The starting design was a nanobody set against a helical stretch near the N-terminus of a thioesterase domain-containing protein from Hydrocarboniphaga effusa. All structures and outcomes here came from computation, and none was measured at the bench.

Target sequence: MQPHPIGTTLSVEALDAIIATSPFNVWLGQQVQSIGDDGIVVRVRWREEFVGAAATGHAHGGIFAALVNSCGCYAVAAKLGRTVPTVDLRCDFHRPGKPGDLLVAAHVVKLGRTLANVDVMIRDERGQHLASGRAVYLTQP

Starting nanobody: DVQLQESGGGLVQAGGSLRLSCAASGSILSLYQIGWWRQAPGKEREFVARIDKFGDIRLADSVKGRFTISIDSAENTLALQMNRLKPEDTAVYYCFAARGGLYWGQGTQVTVSS

Backbone model:
């Protein structure tokens, strides 16, 4: 809806404003760090509410799946100037998410007229791979 | 719906200062983001500054050190203090807010003469 032309990559601040329209994504605490030619990097501040296993303090796997979906969508939105609905996603969990900020890198593999394919990687601040995923989005208006 | 009303624009000589104000129809503290964008003739609207719901401030590189953004919660207004103004700061300045959607004011003209 914003006046950014289709085919123009959004600025970090423009994408930040789009994220700020979503209560769920504001709750996730996503901070866009950078926008590249075919992807974005998002920092996610740790929150106690992410804990899935009280005994260990580790993050619920659902948080990673939500970030695959959300950050994948915003990588597409950075190119289109609008969000797009999710068709499919997959998240593979590699290591427990311990307390600390998350770094989410979403890379657009293909941006088509009907579908977009995005790869997503989630790391901790030390660069350790926590999760990886992919998502498919419907780009047809 | 959030309604936004800017004020404080005008004509000022280079090196001068202006203070813009933005009144919001609902509580500013309930917004996910509130801030300022500007649009010069023939150009796309560009980011100036914003405050998010956590109180974090971001300023465009072109205005860092010259502009200050703040909220007066008692008056329910957003302010932009603009110092050491340059001709390239000439633009219509729009207050914007985010909560469920994006909301814009009507804009206030700032003209910086050399």
């Amino acid at each position: 809806m914003q006046p950014h032309p289709i085919g123009t990559t959004l600025s970090v601040e423009a994408l930040d404003a789009i994220i700020a329209t979503s209560p769920f994504n504001v709750w996730l605490g996503q901070q866009v760090q950078s926008i590249g030619d075919d992807g974005i990097v998002v920092r996610v501040r740790w929150r106690e509410e992410f804990v899935g296993a009280a005994a260990t303090g580790h993050a619920h796997g659902g948080i990673f799946a939500a970030l695959v979906n959300s950050c994948g969508c915003y990588a597409v939105a950075a190119k289109l100037g609008r969000t797009v609905p999710t068709v499919d996603l997959r998240c593979d969990f590699h290591r427990p998410g311990k307390p600390g900020d998350l770094l989410v890198a979403a890379h657009v593999v293909k941006l088509g007229r009907t579908l977009a394919n995005v790869d997503v990687m989630i790391r901790d601040e030390r660069g350790q791979h926590l999760a990886s995923g992919r998502a498919v989005y419907l780009t047809q208006p | 719906d959030v309604q936004l009303q800017e004020s404080g624009g005008g004509l000022v000589q280079a090196g001068g200062s202006l203070r813009l104000s933005c009144a919001a129809s609902g509580s500013i503290l309930s917004l996910y983001q509130i801030g300022w964008w500007r649009q010069a003739p023939g150009k796309e609207r560009e980011f100036v500054a914003r405050i998010d719901k956590f109180g974090d401030i971001r300023l465009a590189d072109s205005v860092k050190g010259r502009f200050t953004i703040s909220i007066d919660s008692a008056e329910n207004t957003l302010a932009l203090q603009m110092n050491r103004l340059k001709p390239e700061d000439t633009a219509v300045y729009y207050c914007f807010a985010a909560r469920g959607g994006l909301y814009w004011g009507q804009g206030t003209q700032v003209t910086v003469s050399s």

Numbering runs sequentially along each chain, not by an antibody scheme. The binder's framework residues Trp37 and Phe47, with Arg58 of CDR2, lay against the target's Glu13, and Trp37 also reached Ala14. The binder's Gln33 and Arg50 both engaged the target's Asp16. Further along, CDR3 covered the target's Ala17, Ala20 and Thr21, while the binder's Tyr32 and Lys53 met at the target's Val26.

The first design had methionine in place of Gln33 and valine in place of Ala98, and the binder's predicted hold loosened sharply. Gln33, in CDR1, had hydrogen-bonded to the target's Asp16, and both it and Ala98, in CDR3, had rested on Ala20. The variant could not be placed reliably. Methionine cannot make that bond and valine needs more room, so either mutation could have been responsible.

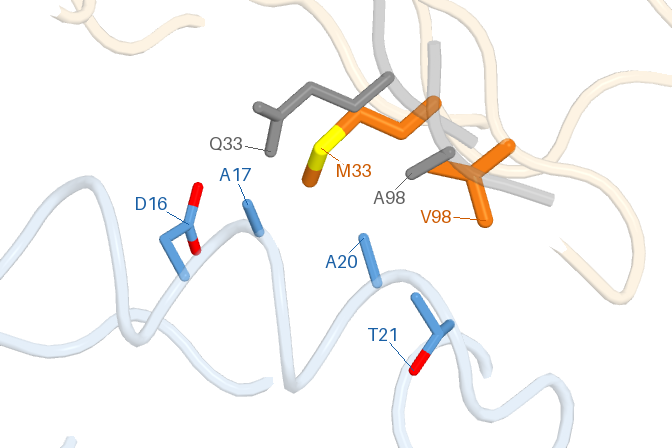
Methionine in place of Gln33 and valine in place of Ala98, with old side chains gray, new ones orange and the target's Asp16, Ala17, Ala20 and Thr21 blue. Here and below, any dashes link polar atoms that lie close in one sampled model; only those that persist from model to model count as bonds in the text.

Leucine in place of Ala98, on its own, was predicted to lower affinity greatly. No trustworthy binding mode emerged. Alanine's methyl group had sat directly against the target's Ala20, and I infer that a larger side chain there holds the helix away from the binder.

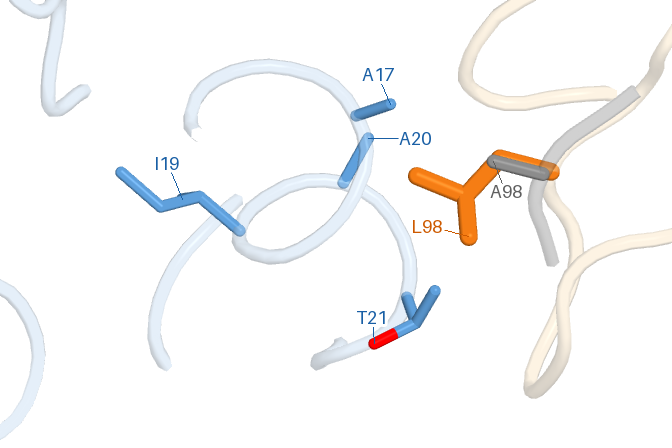
Leucine in place of Ala98, overlaid on the earlier pose, with the target's Ala17, Ile19, Ala20 and Thr21.

With threonine in place of Leu29 and glycine in place of Asp56, the binder appeared in the model to match the incumbent, still the starting design. Position 29, in CDR1, had no lasting target contact either way. Glycine gave up the faint contact of CDR2's Asp56 with the target's Gln31 and Arg45, while the binder's Gln33 gained a hydrogen bond to the Asp16 backbone. Neither mutation was kept.

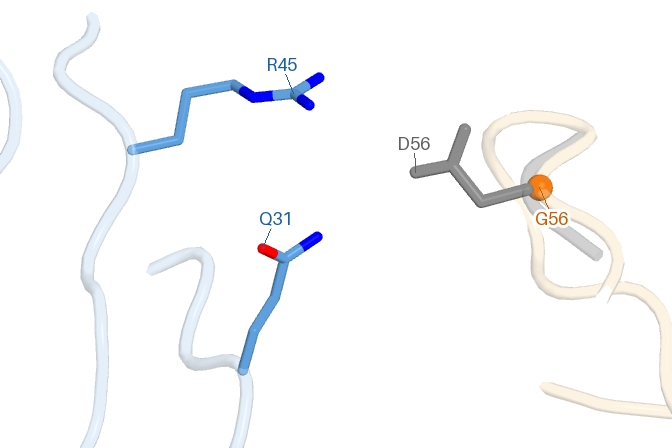
Glycine in place of Asp56, with the target's Gln31 and Arg45.

Under methionine in place of Lys53, computed binding was worse. This CDR2 lysine had leaned on the target's Val26, and the variant's position was uncertain. Methionine ought to suit a valine neighbour, so that contact alone does not explain the loss.

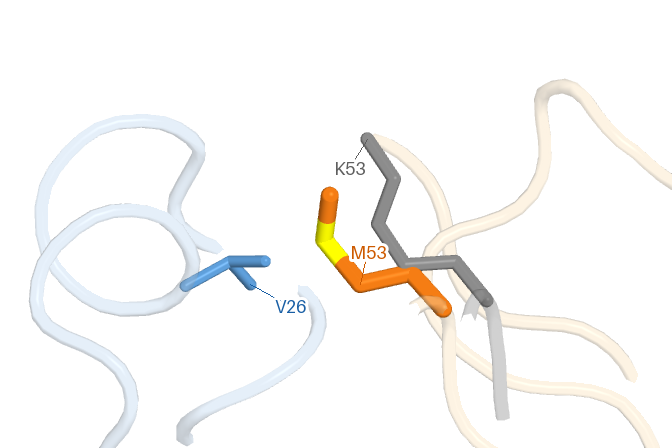
Methionine in place of Lys53, with the target's Val26.

The design with tyrosine in place of Gly101 probably bound about equally, by the prediction, and was set aside. Glycine and tyrosine alike only grazed the target's Thr21, so this CDR3 position seemed to have room for a ring but little use for one.

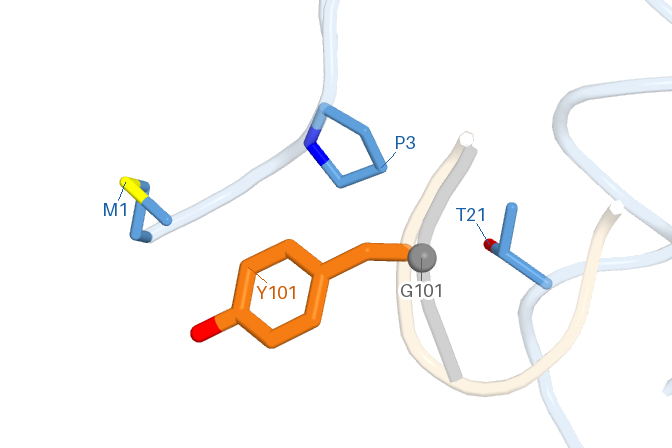
Tyrosine in place of Gly101, with the target's Met1, Pro3 and Thr21.

Once leucine stood in place of Arg50, binding was expected to fall far below the incumbent's. The CDR2 arginine had formed a salt bridge with the target's Asp16, and the variant found no convincing pose. Leucine is shorter and uncharged, and presumably left the carboxylate short of a partner.

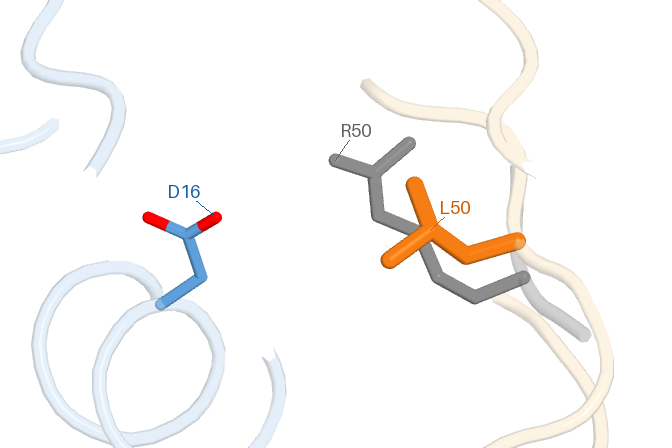
Leucine in place of Arg50, with the target's Asp16.

With glutamine in place of Gly101, the modelled hold tightened, and this design became the incumbent. Like glycine and tyrosine before it, glutamine merely brushed the target's Thr21. A polar side chain may suit this edge of the interface, but the contacts did not account for the gain.

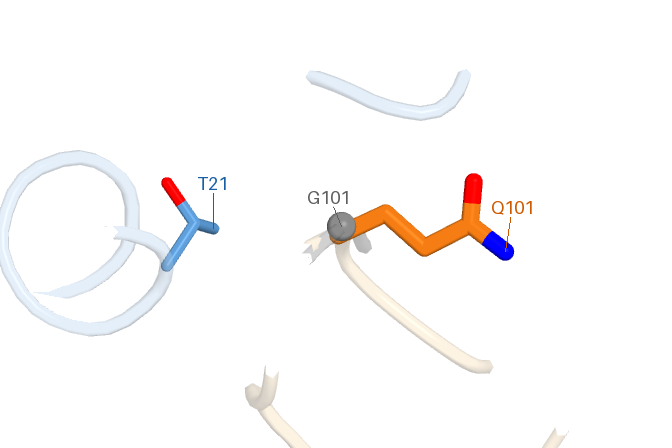
Glutamine in place of Gly101, with the target's Thr21.

Tyrosine in place of Ala98, together with arginine in place of Gly100, was predicted to reduce affinity severely. Ala98 had been nestled against the target's Ala20 and Thr21, and Gly100, also in CDR3, had made a backbone-to-backbone hydrogen bond with Thr21. No reliable complex remained. Crowding at 98 would fit the earlier leucine result, though the arginine's share is unknown.

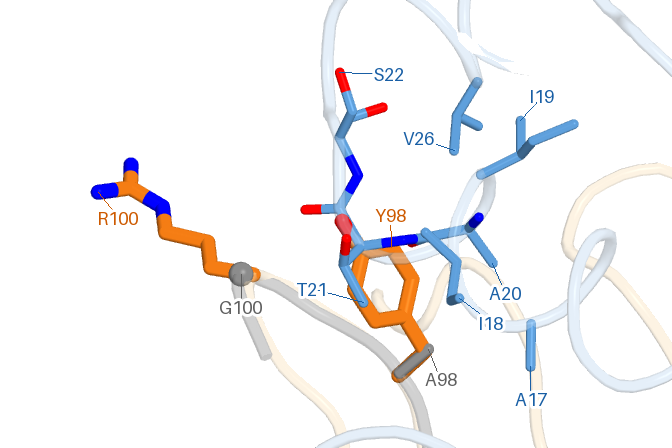
Tyrosine in place of Ala98 and arginine in place of Gly100, overlaid on the earlier pose, with the target's Ala17 through Ser22 and Val26.

With leucine in place of Phe96, the binder was computed to outbind the incumbent, and the mutation was carried forward. Both side chains, at the base of CDR3, made only glancing contact with the target's Ala17. The visible change lay elsewhere, as the binder's Phe54 came to rest on the target's Val26. The smaller residue may have let the binder settle slightly differently.

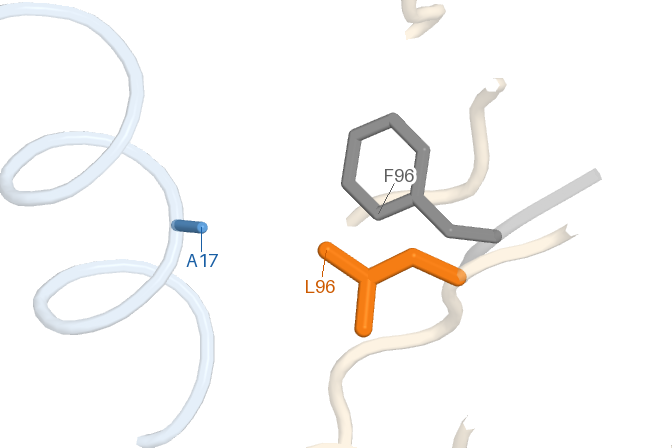
Leucine in place of Phe96, with the target's Ala17.

Under lysine in place of Tyr32, predicted binding was much worse. The CDR1 tyrosine had spanned the target's Ala20, Pro23 and Val26, and without it the binder had no dependable placement. A broad ring suits that nonpolar patch, which a thin, charged chain would probably cover poorly.

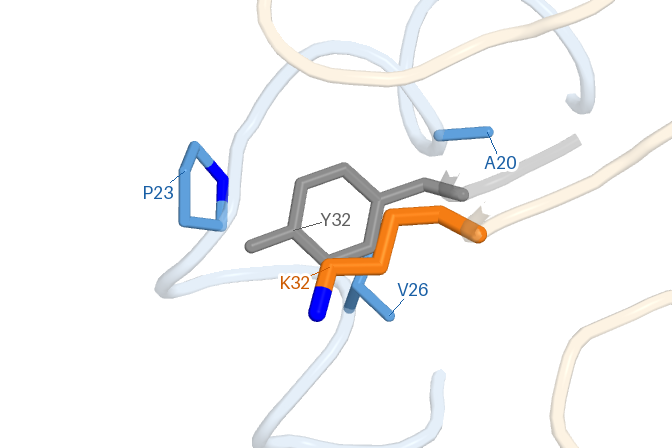
Lysine in place of Tyr32, with the target's Ala20, Pro23 and Val26.

The design with tyrosine in place of Phe54 likely bound about as well as the incumbent in the model, and was not kept. This CDR2 position traded packing against the target's Val26 for a hydrogen bond to that residue's backbone, apparently an even exchange.

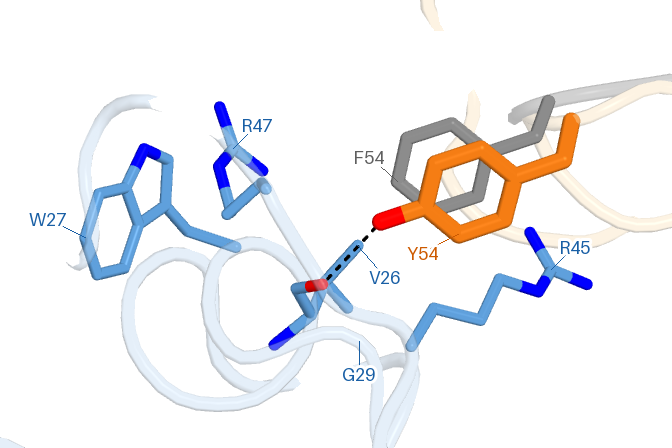
Tyrosine in place of Phe54, with the target's Val26, Trp27, Gly29, Arg45 and Arg47.

With phenylalanine in place of Leu102, binding was expected to decrease. The CDR3 leucine had lain on the target's Ala17 and Thr21. Phenylalanine kept both and added Met1 and Ile18, but the binder's Phe54 lost its contact with Val26. The larger ring may have tilted the binder, so touching more residues did not mean a better fit.

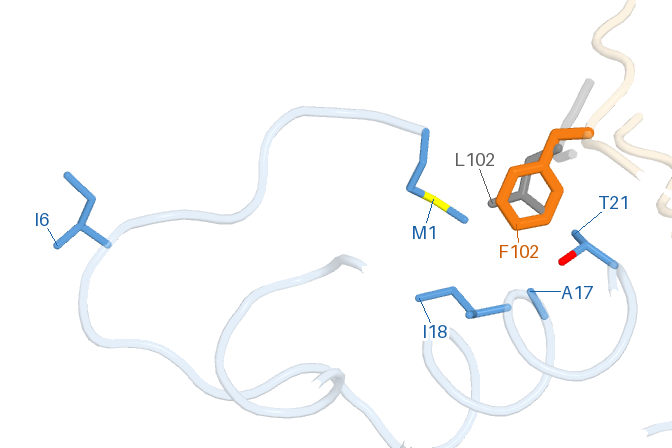
Phenylalanine in place of Leu102, with the target's Met1, Ile6, Ala17, Ile18 and Thr21.

With leucines in place of both Phe54 and Gly100, the predicted grip strengthened, and this pair passed into the incumbent. Leu100 preserved the backbone hydrogen bond to the target's Thr21 and added nonpolar contact with Pro23. Leu54 left Val26 and only skimmed Arg45. The new packing on proline is an appealing explanation, but neither mutation was tried alone.

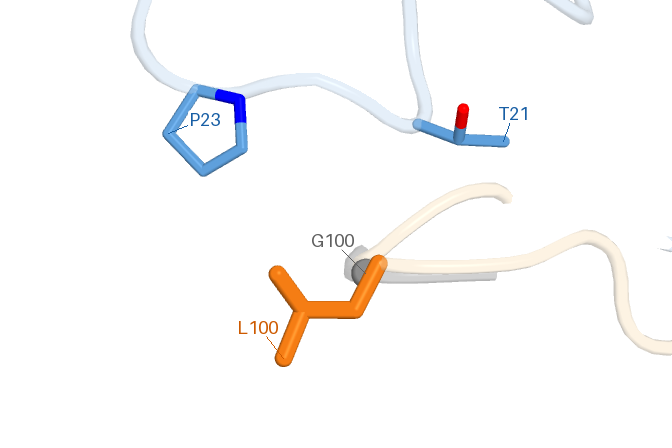
Leucine in place of Gly100, with the target's Thr21 and Pro23.

Glutamate in place of Ala98, with valine in place of Leu102, was computed to weaken affinity drastically. The original residues had together covered the target's Ala17, Ala20 and Thr21, and the variant could not be positioned with confidence. Glutamate would push bulk and charge into a tight spot, and valine might fall short of the helix, but their effects could not be separated.

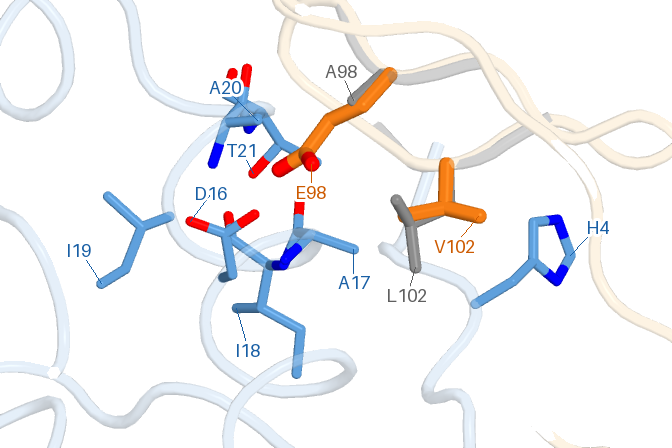
Glutamate in place of Ala98 and valine in place of Leu102, overlaid on the earlier pose, with the target's His4 and Asp16 through Thr21.

With lysine in place of Arg58, the binder was predicted to stay level with the incumbent, which kept its arginine. Arg58 had by then been only fringing the target's Val12 and Glu13, whereas lysine lay against Glu13 and formed a salt bridge with it. An ion pair at the rim competes with water, which may be why it added so little.

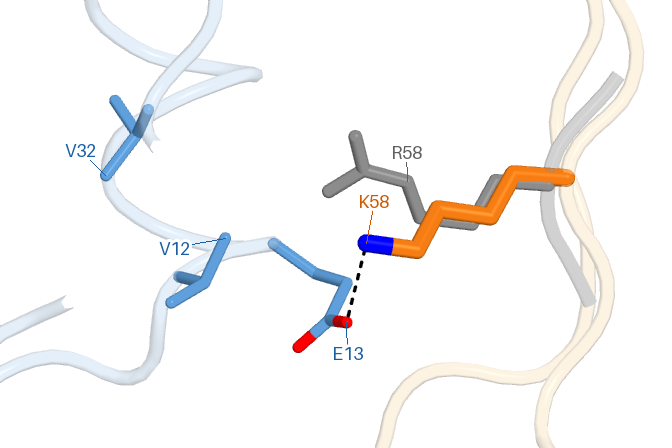
Lysine in place of Arg58, with the target's Val12, Glu13 and Val32.

Under glycine in place of Leu96 and phenylalanine in place of Leu100, modelled binding was far worse. Leu96 had scarcely met the target's Ala17, while Leu100 had held Thr21 through its backbone and Pro23 through its side chain. No credible pose was found. Glycine may have loosened the base of CDR3, or the ring may have crowded the proline.

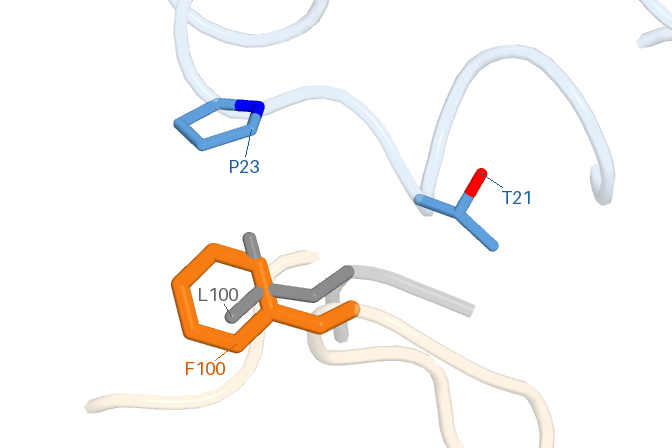
Phenylalanine in place of Leu100, with the target's Thr21 and Pro23.

The best design overall therefore carried Leu54, Leu96, Leu100 and Gln101. It was predicted to bind far better than the start, although its modelled interface was only moderately certain. In it, the binder's Asp56 also formed a salt bridge with the target's Arg45.

Final nanobody: DVQLQESGGGLVQAGGSLRLSCAASGSILSLYQIGWWRQAPGKEREFVARIDKLGDIRLADSVKGRFTISIDSAENTLALQMNRLKPEDTAVYYCLAARLQLYWGQGTQVTVSS

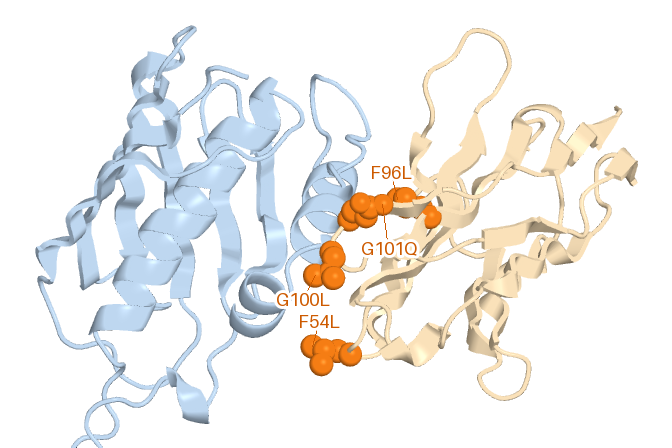
The final complex, with the target pale blue, the binder pale orange and side chains that differ from the start as orange spheres.

The predictions favor a binder that lies close along this target's helix. On the binder, that means a small alanine at 98 against the target's Ala20 and Thr21, an aromatic ring at 32 over Ala20, Pro23 and Val26, and a positive charge at 50 for Asp16, with Gln33 as a second polar partner. Leucine suits 102, and at 100 it combines the backbone bond to Thr21 with packing on Pro23. Trp37 and Phe47 cover the Glu13 end, though neither was varied. At the margins, the models prefer leucine at 96, glutamine at 101 and lysine over methionine at 53, while new polar bonds from 54 or 58 bought little. They argue against enlarging 98 or 102, putting charge on the nonpolar patch, and taking away the salt bridge to Asp16.